The target is a DUF2203 domain-containing protein from Candidatus Woesearchaeota.

Target sequence: MKTFSIEQAERLLPSVDKLVRKAQRLRDKVEWILESHEPVVEVNNETGFHLFVTEQVKVNREFHQLYYKLYGVLEKLAELGVIVTDIDEGLIDFPFKMNGREVLLCWQQGEDKLRFWREFDSALDERKPIVDMDELFAEDKRL

Starting nanobody, numbered sequentially along the chain: EVQLVESGGGLVQAGGSLRLSCVASGIFFGILLMAWYRQPPGNERDWVATIANDYTYYADSVKGRFTVSRDNAKNTLYLQMNSLEPEDTATYYCWDNYAKIWGQGTLVTVSS

Folding the sequences together gives this model.
Amino acid sequence: MKTFSIEQAERLLPSVDKLVRKAQRLRDKVEWILESHEPVVEVNNETGFHLFVTEQVKVNREFHQLYYKLYGVLEKLAELGVIVTDIDEGLIDFPFKMNGREVLLCWQQGEDKLRFWREFDSALDERKPIVDMDELFAEDKRL
Amino acid sequence: EVQLVESGGGLVQAGGSLRLSCVASGIFFGILLMAWYRQPPGNERDWVATIANDYTYYADSVKGRFTVSRDNAKNTLYLQMNSLEPEDTATYYCWDNYAKIWGQGTLVTVSS
Repeated sequence: MKTFSIEQAERLLPSVDKLVRKAQRLRDKVEWILESHEPVVEVNNETGFHLFVTEQVKVNREFHQLYYKLYGVLEKLAELGVIVTDIDEGLIDFPFKMNGREVLLCWQQGEDKLRFWREFDSALDERKPIVDMDELFAEDKRL
Repeated sequence: EVQLVESGGGLVQAGGSLRLSCVASGIFFGILLMAWYRQPPGNERDWVATIANDYTYYADSVKGRFTVSRDNAKNTLYLQMNSLEPEDTATYYCWDNYAKIWGQGTLVTVSS
């Protein structure tokens, strides 16, 4: 079971912020190429290989370099155990266990600490303040 | 031009099983959040299951009966549905959180 305490998650925020900023810069470059060149992007469903094709070999090379750099940054975030909820808005969720339930500690880029949580429901964009520490600490007190 | 294509829906008797597939044509598959939703006839779309990296999460109504998984080499998300009940009848949709897109849906009908 891979979950965080509030303290563990807050210690990671500087590293997460750095990776998110890098992901945002790389994503902007990737999106600019996609919009500027209207490429044919093919995915081989047998292998998962991505082939980015325009009429310009130099653009194809640049796209693939940026793609794999961005993938590497996202992979680092995943290795930390965080969920990248929205790259553009800088929304990162930390899996957390509250009263035996799996929930999410929510961080948005620019916040200096964790102040919100939400239920695990990717269709809802609703955050609740952590000010009710009894709910959060009930899980931690079970030991 | 990212697309999600679901398949594997159909008619099945209660207690049966189905496996849904969602093939993605997007450029970032494998580590980002993907999910299954379902829309029962005449109702709102409800969350079913989520996979993010190696973590899986389930709605209470399907926990223990459904399993979400993915094959990153094939850009395919799966939903294994066991012990199906008539209440599971719905159109099932795939969601790609990176691309912010829905699939077209695949209909599952569970008869008594």

All structures and binding effects described here are predicted by computation, and none has been measured in an experiment.

Against the starting design, which is the first running best, Y55R/Y98F is predicted to leave binding about the same. In the binder's CDR2, Y55 rests against target K2 and G81. Arginine instead reaches target M1 and P95, hydrogen bonds to the K2 backbone and forms a salt bridge with E102. In CDR3, removing the hydroxyl of Y98 costs a hydrogen bond to target R27, while the ring gains contact with target L70 and L74. Gains and losses may cancel, and neither change is kept.

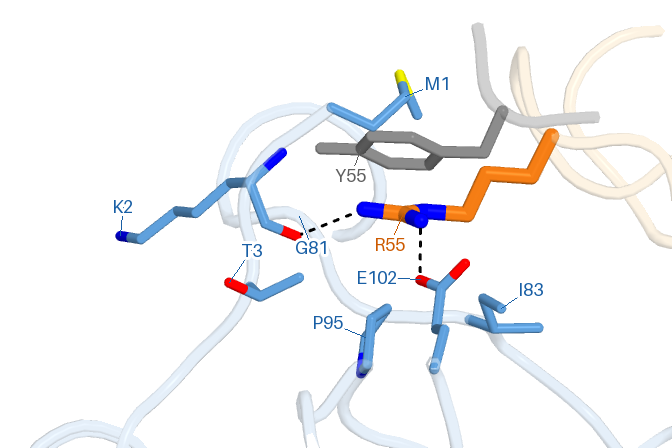
Y55R, with the old side chain in gray, the new one in orange, and target residues including M1, K2, P95 and E102 in blue. Dashes in these pictures mark polar contacts in a single prediction; only those that persist from model to model count as bonds in the text.

For the L33V/N97D variant, the predicted affinity declines. In CDR1, valine touches target I83 just as leucine did. In CDR3, N97 had hydrogen bonded to the backbone of target T85, whereas aspartate only grazes that strand, and the salt bridge from binder K100 to target D86 also disappears. Aspartate lacks the amide hydrogen-bond donor of asparagine, which is a plausible cause, although the two changes are not tested separately.

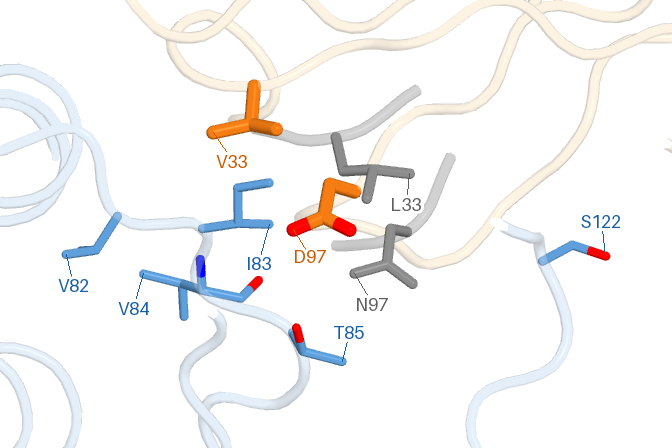
N97D and L33V beside target V82, I83, V84 and T85.

The next round tries Y55K, which hurts modelled binding. Lysine finds no lasting partner where tyrosine met target K2 and G81. The binder also shifts, losing contacts that include the salt bridge from its K100 to target D86. A flexible, charged chain seems a poor substitute for the flat ring, and the starting design remains the running best.

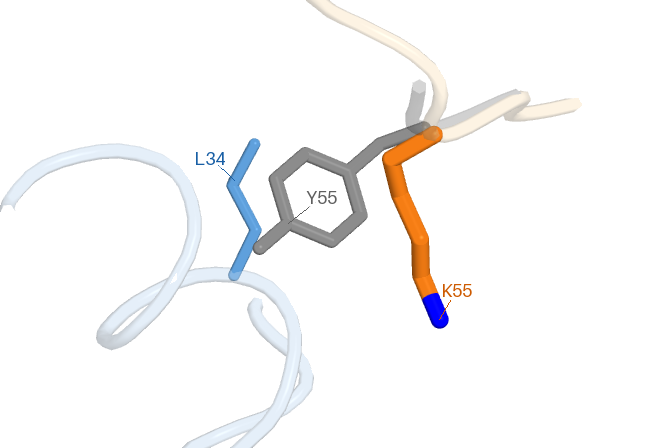
Y55K with target L34, the old binder superimposed on the new pose.

Compared with the running best, L33P/Y57F is predicted to make a better binder. Proline moves the contact of CDR1 position 33 from target I83 to V84. In CDR2, Y57 touched only target F120, while phenylalanine also reaches M1 and I83. Nearby, binder Y55 gains contact with target I83 and a hydrogen bond to the G81 backbone. A ring without a hydroxyl may settle more easily on this nonpolar patch, and proline may stiffen its loop, but the credit cannot be divided. Both changes are carried forward.

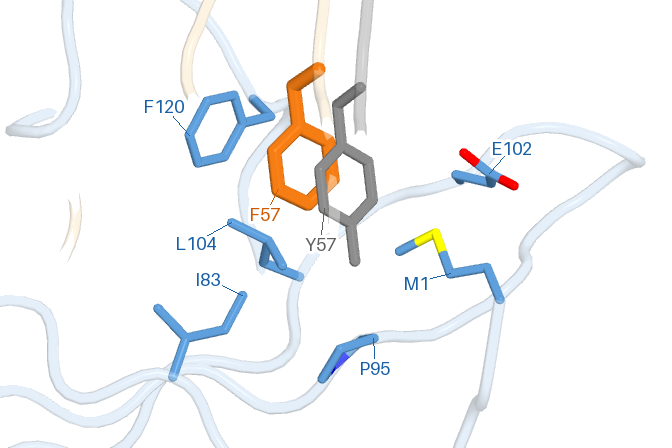
Y57F among target residues including M1, I83, P95 and F120.

With F28Q/A52V, the computed affinity falls, and the binder docks in another orientation. In CDR1, F28 had made a backbone hydrogen bond to target Y67, but glutamine lies by target V84 and bonds to the T85 backbone. CDR2 position 52 leaves target I83 for L34, L51 and Y67. These new contacts reflect the movement of the whole binder, so they say little about either side chain's fit at its original site.

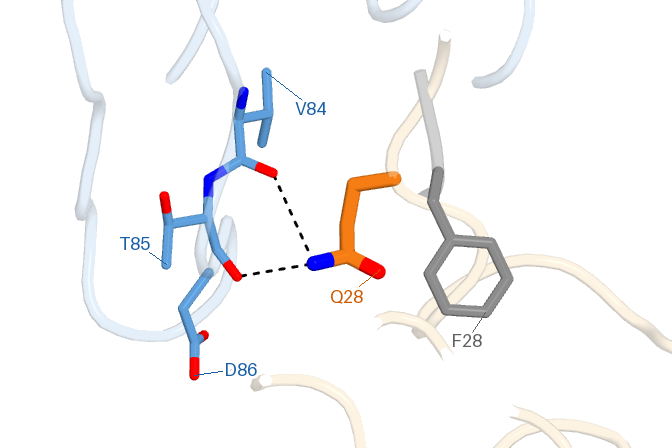
F28Q near target V84, T85 and D86, with the old binder overlaid on the new pose.

Taken alone, A52V also weakens predicted binding. Valine still touches target I83, while contacts rearrange in the binder's CDR1, where I27 loses target L34 and F29 loses target Y67. The branched side chain may be too bulky for a site that suits alanine, though the contacts do not clearly explain the decline.

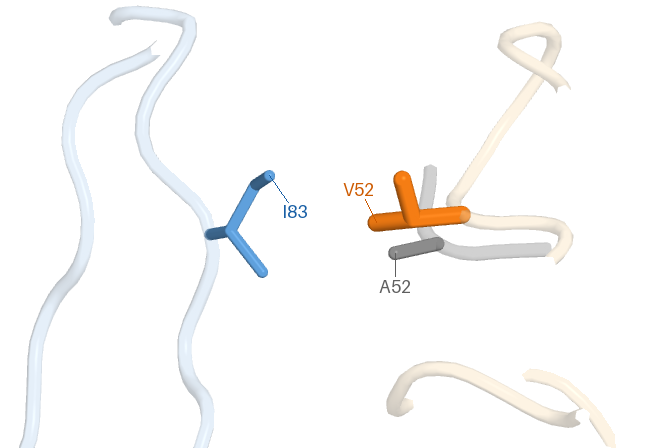
A52V next to target I83.

Set against the running best, F29E is expected to give a poorer binder. This CDR1 phenylalanine lies against Y67, L70 and L74 on a helical face of the target, and glutamate holds none of those contacts. The likely reason is that a carboxylate is costly to strip of water and gains little from a nonpolar surface.

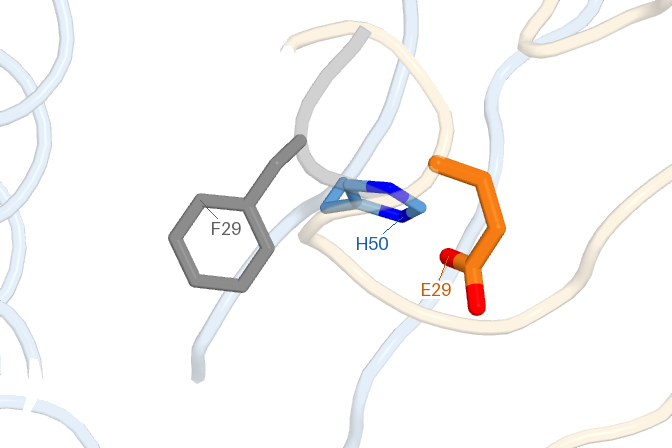
F29E with target H50, the old binder superimposed on the new pose.

For the I31F variant, the modelled affinity improves. Isoleucine at this CDR1 position touched target L74 and E75, whereas phenylalanine spreads across Y67, L70, Y71 and L74. The loop adjusts around it: binder F28 gains target V30 and L34, binder F29 gives up target Y67, and the backbone hydrogen bond to Y67 passes from binder F28 to I27. The larger ring probably covers the target's leucines and tyrosines more fully. I31F joins L33P/Y57F in the running best.

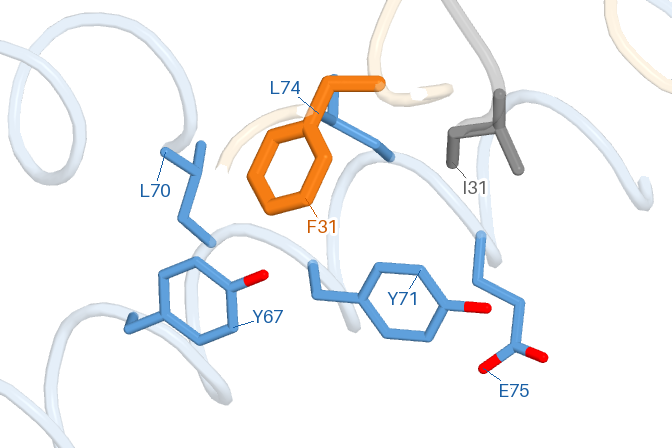
I31F against target Y67, L70, Y71, L74 and E75.

Y55K returns on this background, and it hurts predicted binding severely. By now the binder's tyrosine contacts target M1, K2, G81, I83 and P95, with hydrogen bonds to the backbones of K2 and G81. Lysine retains only the contacts with M1 and P95. As in its earlier round, it appears unable to replace a residue that offers both a broad surface and well-placed hydrogen bonding.

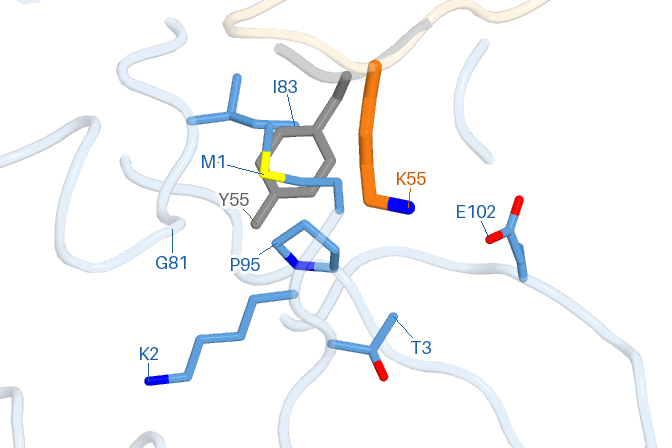
Y55K among target residues including M1, K2, G81, I83 and P95.

Relative to the running best, F28V is predicted to leave a weaker binder. Phenylalanine spans target V30, L34 and Y67, while the shorter valine only brushes Y67. Binder F31 also loses target Y67 and L70, and binder F29 moves onto them. This suggests that the ring at position 28 both fills its own site and helps to position the rest of CDR1.

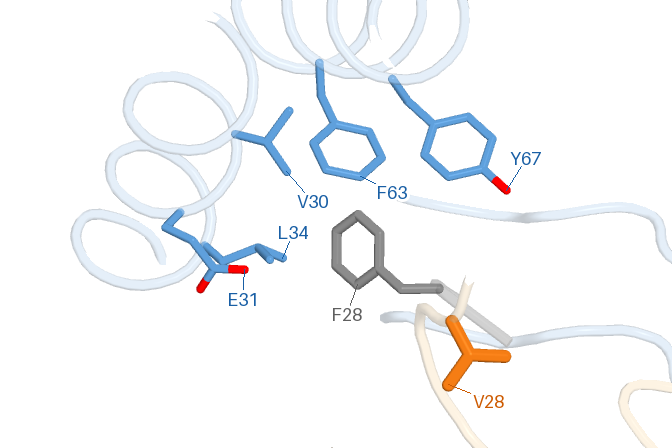
F28V beside target V30, E31, L34, F63 and Y67.

In the K100I variant, the computed affinity drops sharply. The CDR3 lysine forms salt bridges with target D86 and D88, while isoleucine makes no persistent contact and the binder adopts another orientation. An uncharged side chain cannot pair with these aspartates, and the rearrangement suggests that the pairing helps to hold the binder in place.

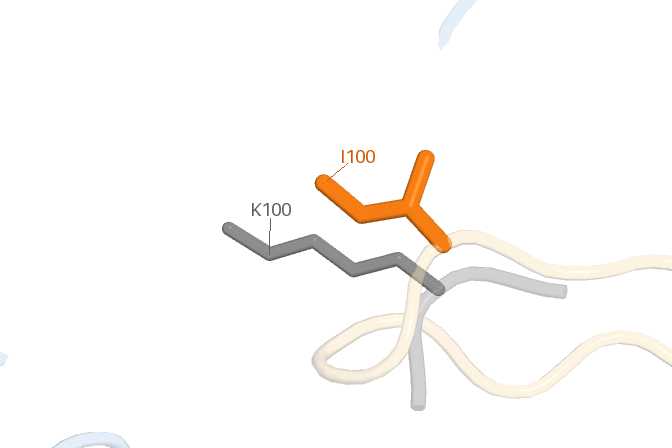
K100I, with the old binder overlaid on the new pose and no target residue near enough to be drawn.

Next comes F28L/F57R, which is predicted to harm binding greatly. Leucine leaves target V30, L34 and Y67 for L70 and L74, and binder F31 again loses target Y67 and L70. Arginine at binder position 57 keeps target F120 and adds a salt bridge to E102, but gives up M1 and I83. The new charge pair evidently does not make up for removing both rings, although the share of each change is unknown.

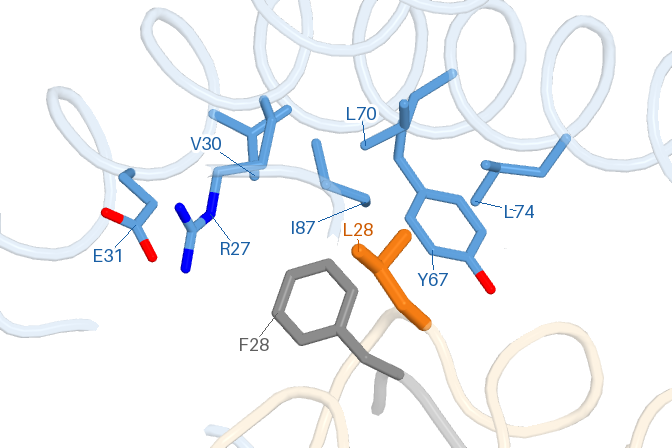
F28L among target residues including V30, Y67, L70 and L74.

Against the running best, Y55R alone is expected to yield a poorer binder. Arginine keeps contact with target M1 and P95 but loses G81, I83 and the tyrosine's backbone hydrogen bonds. The salt bridge to target E102 seen in the first round does not appear. That round was neutral, but it included Y98F and began from a less engaged tyrosine, so there may be more to lose now.

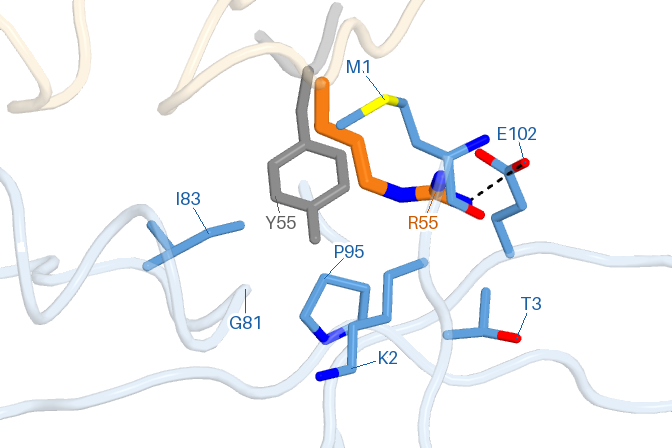
Y55R with target residues including M1, K2, G81, P95 and E102.

For F57N, the predicted affinity declines steeply. Asparagine still touches target F120 but no longer reaches M1 or I83, the same partners that arginine lost at this position. Contacts in the binder's CDR1 also rearrange. Because this change is made alone, it gives firmer support to the inference that the patch needs a large nonpolar side chain.

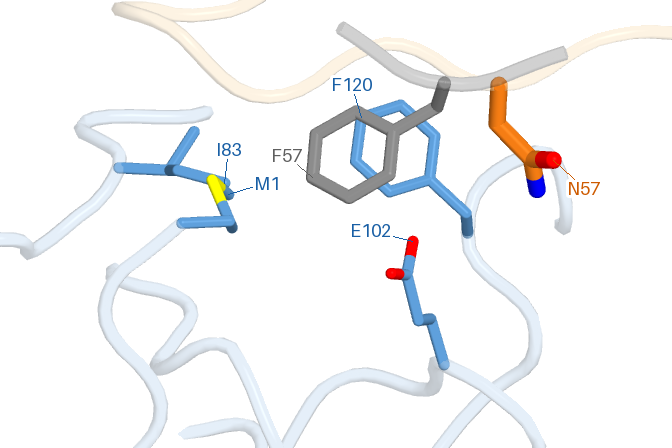
F57N near target M1, I83, E102 and F120.

Another round combines F28G/Y98F, which greatly weakens modelled binding. Glycine makes a backbone hydrogen bond to target Y67 but has no side chain to cover V30 and L34, and binder F31 once more loses target Y67 and L70. Phenylalanine at binder position 98 keeps target R27 and I87 but loses the tyrosine's hydrogen bond to E31. The CDR1 disturbance resembles that caused by F28V, which points toward position 28, though the missing hydroxyl may contribute.

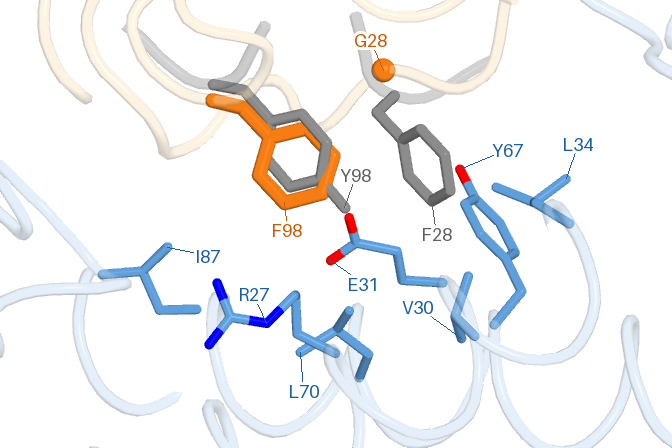
Y98F and F28G with target residues including R27, V30, E31, L34, Y67 and I87.

The best design overall carries I31F/L33P/Y57F. It is predicted to bind far better than the starting nanobody, and its interface is modelled with confidence.

Final sequence: EVQLVESGGGLVQAGGSLRLSCVASGIFFGFLPMAWYRQPPGNERDWVATIANDYTFYADSVKGRFTVSRDNAKNTLYLQMNSLEPEDTATYYCWDNYAKIWGQGTLVTVSS

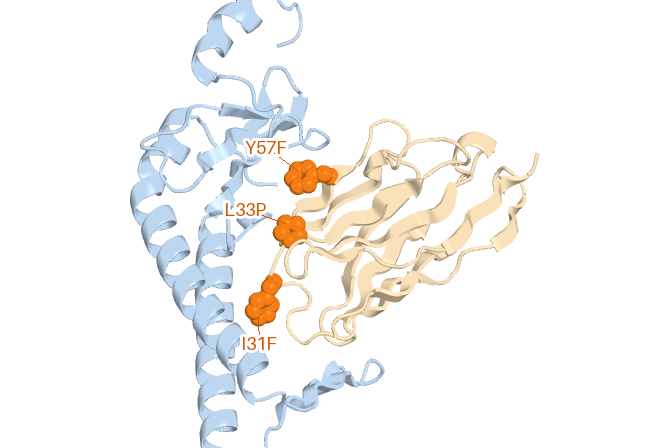
The final complex, with the target in pale blue, the binder in pale orange and the side chains that differ from the start as orange spheres.

For this target, the predictions favor aromatic rings on its nonpolar surfaces. On the helices, binder F28 covers target V30, L34 and Y67, and binder F31 covers target Y67, L70, Y71 and L74. Around target M1 and I83, the preferred binder residues are phenylalanine at 57, a small alanine at 52, and tyrosine at 55, which also hydrogen bonds to the target backbone. Proline is compatible with position 33, although its own contribution is not isolated.

In CDR3, the models favor a positive charge at binder position 100, facing target D86 and D88. More tentatively, they support keeping binder N97 for its bond to the target T85 backbone and binder Y98 for its bond to target E31. The changes to avoid in the binder are smaller side chains at 28, an acidic residue at 29, added bulk at 52, lysine or arginine at 55, small polar or charged residues at 57, and loss of the charge at 100.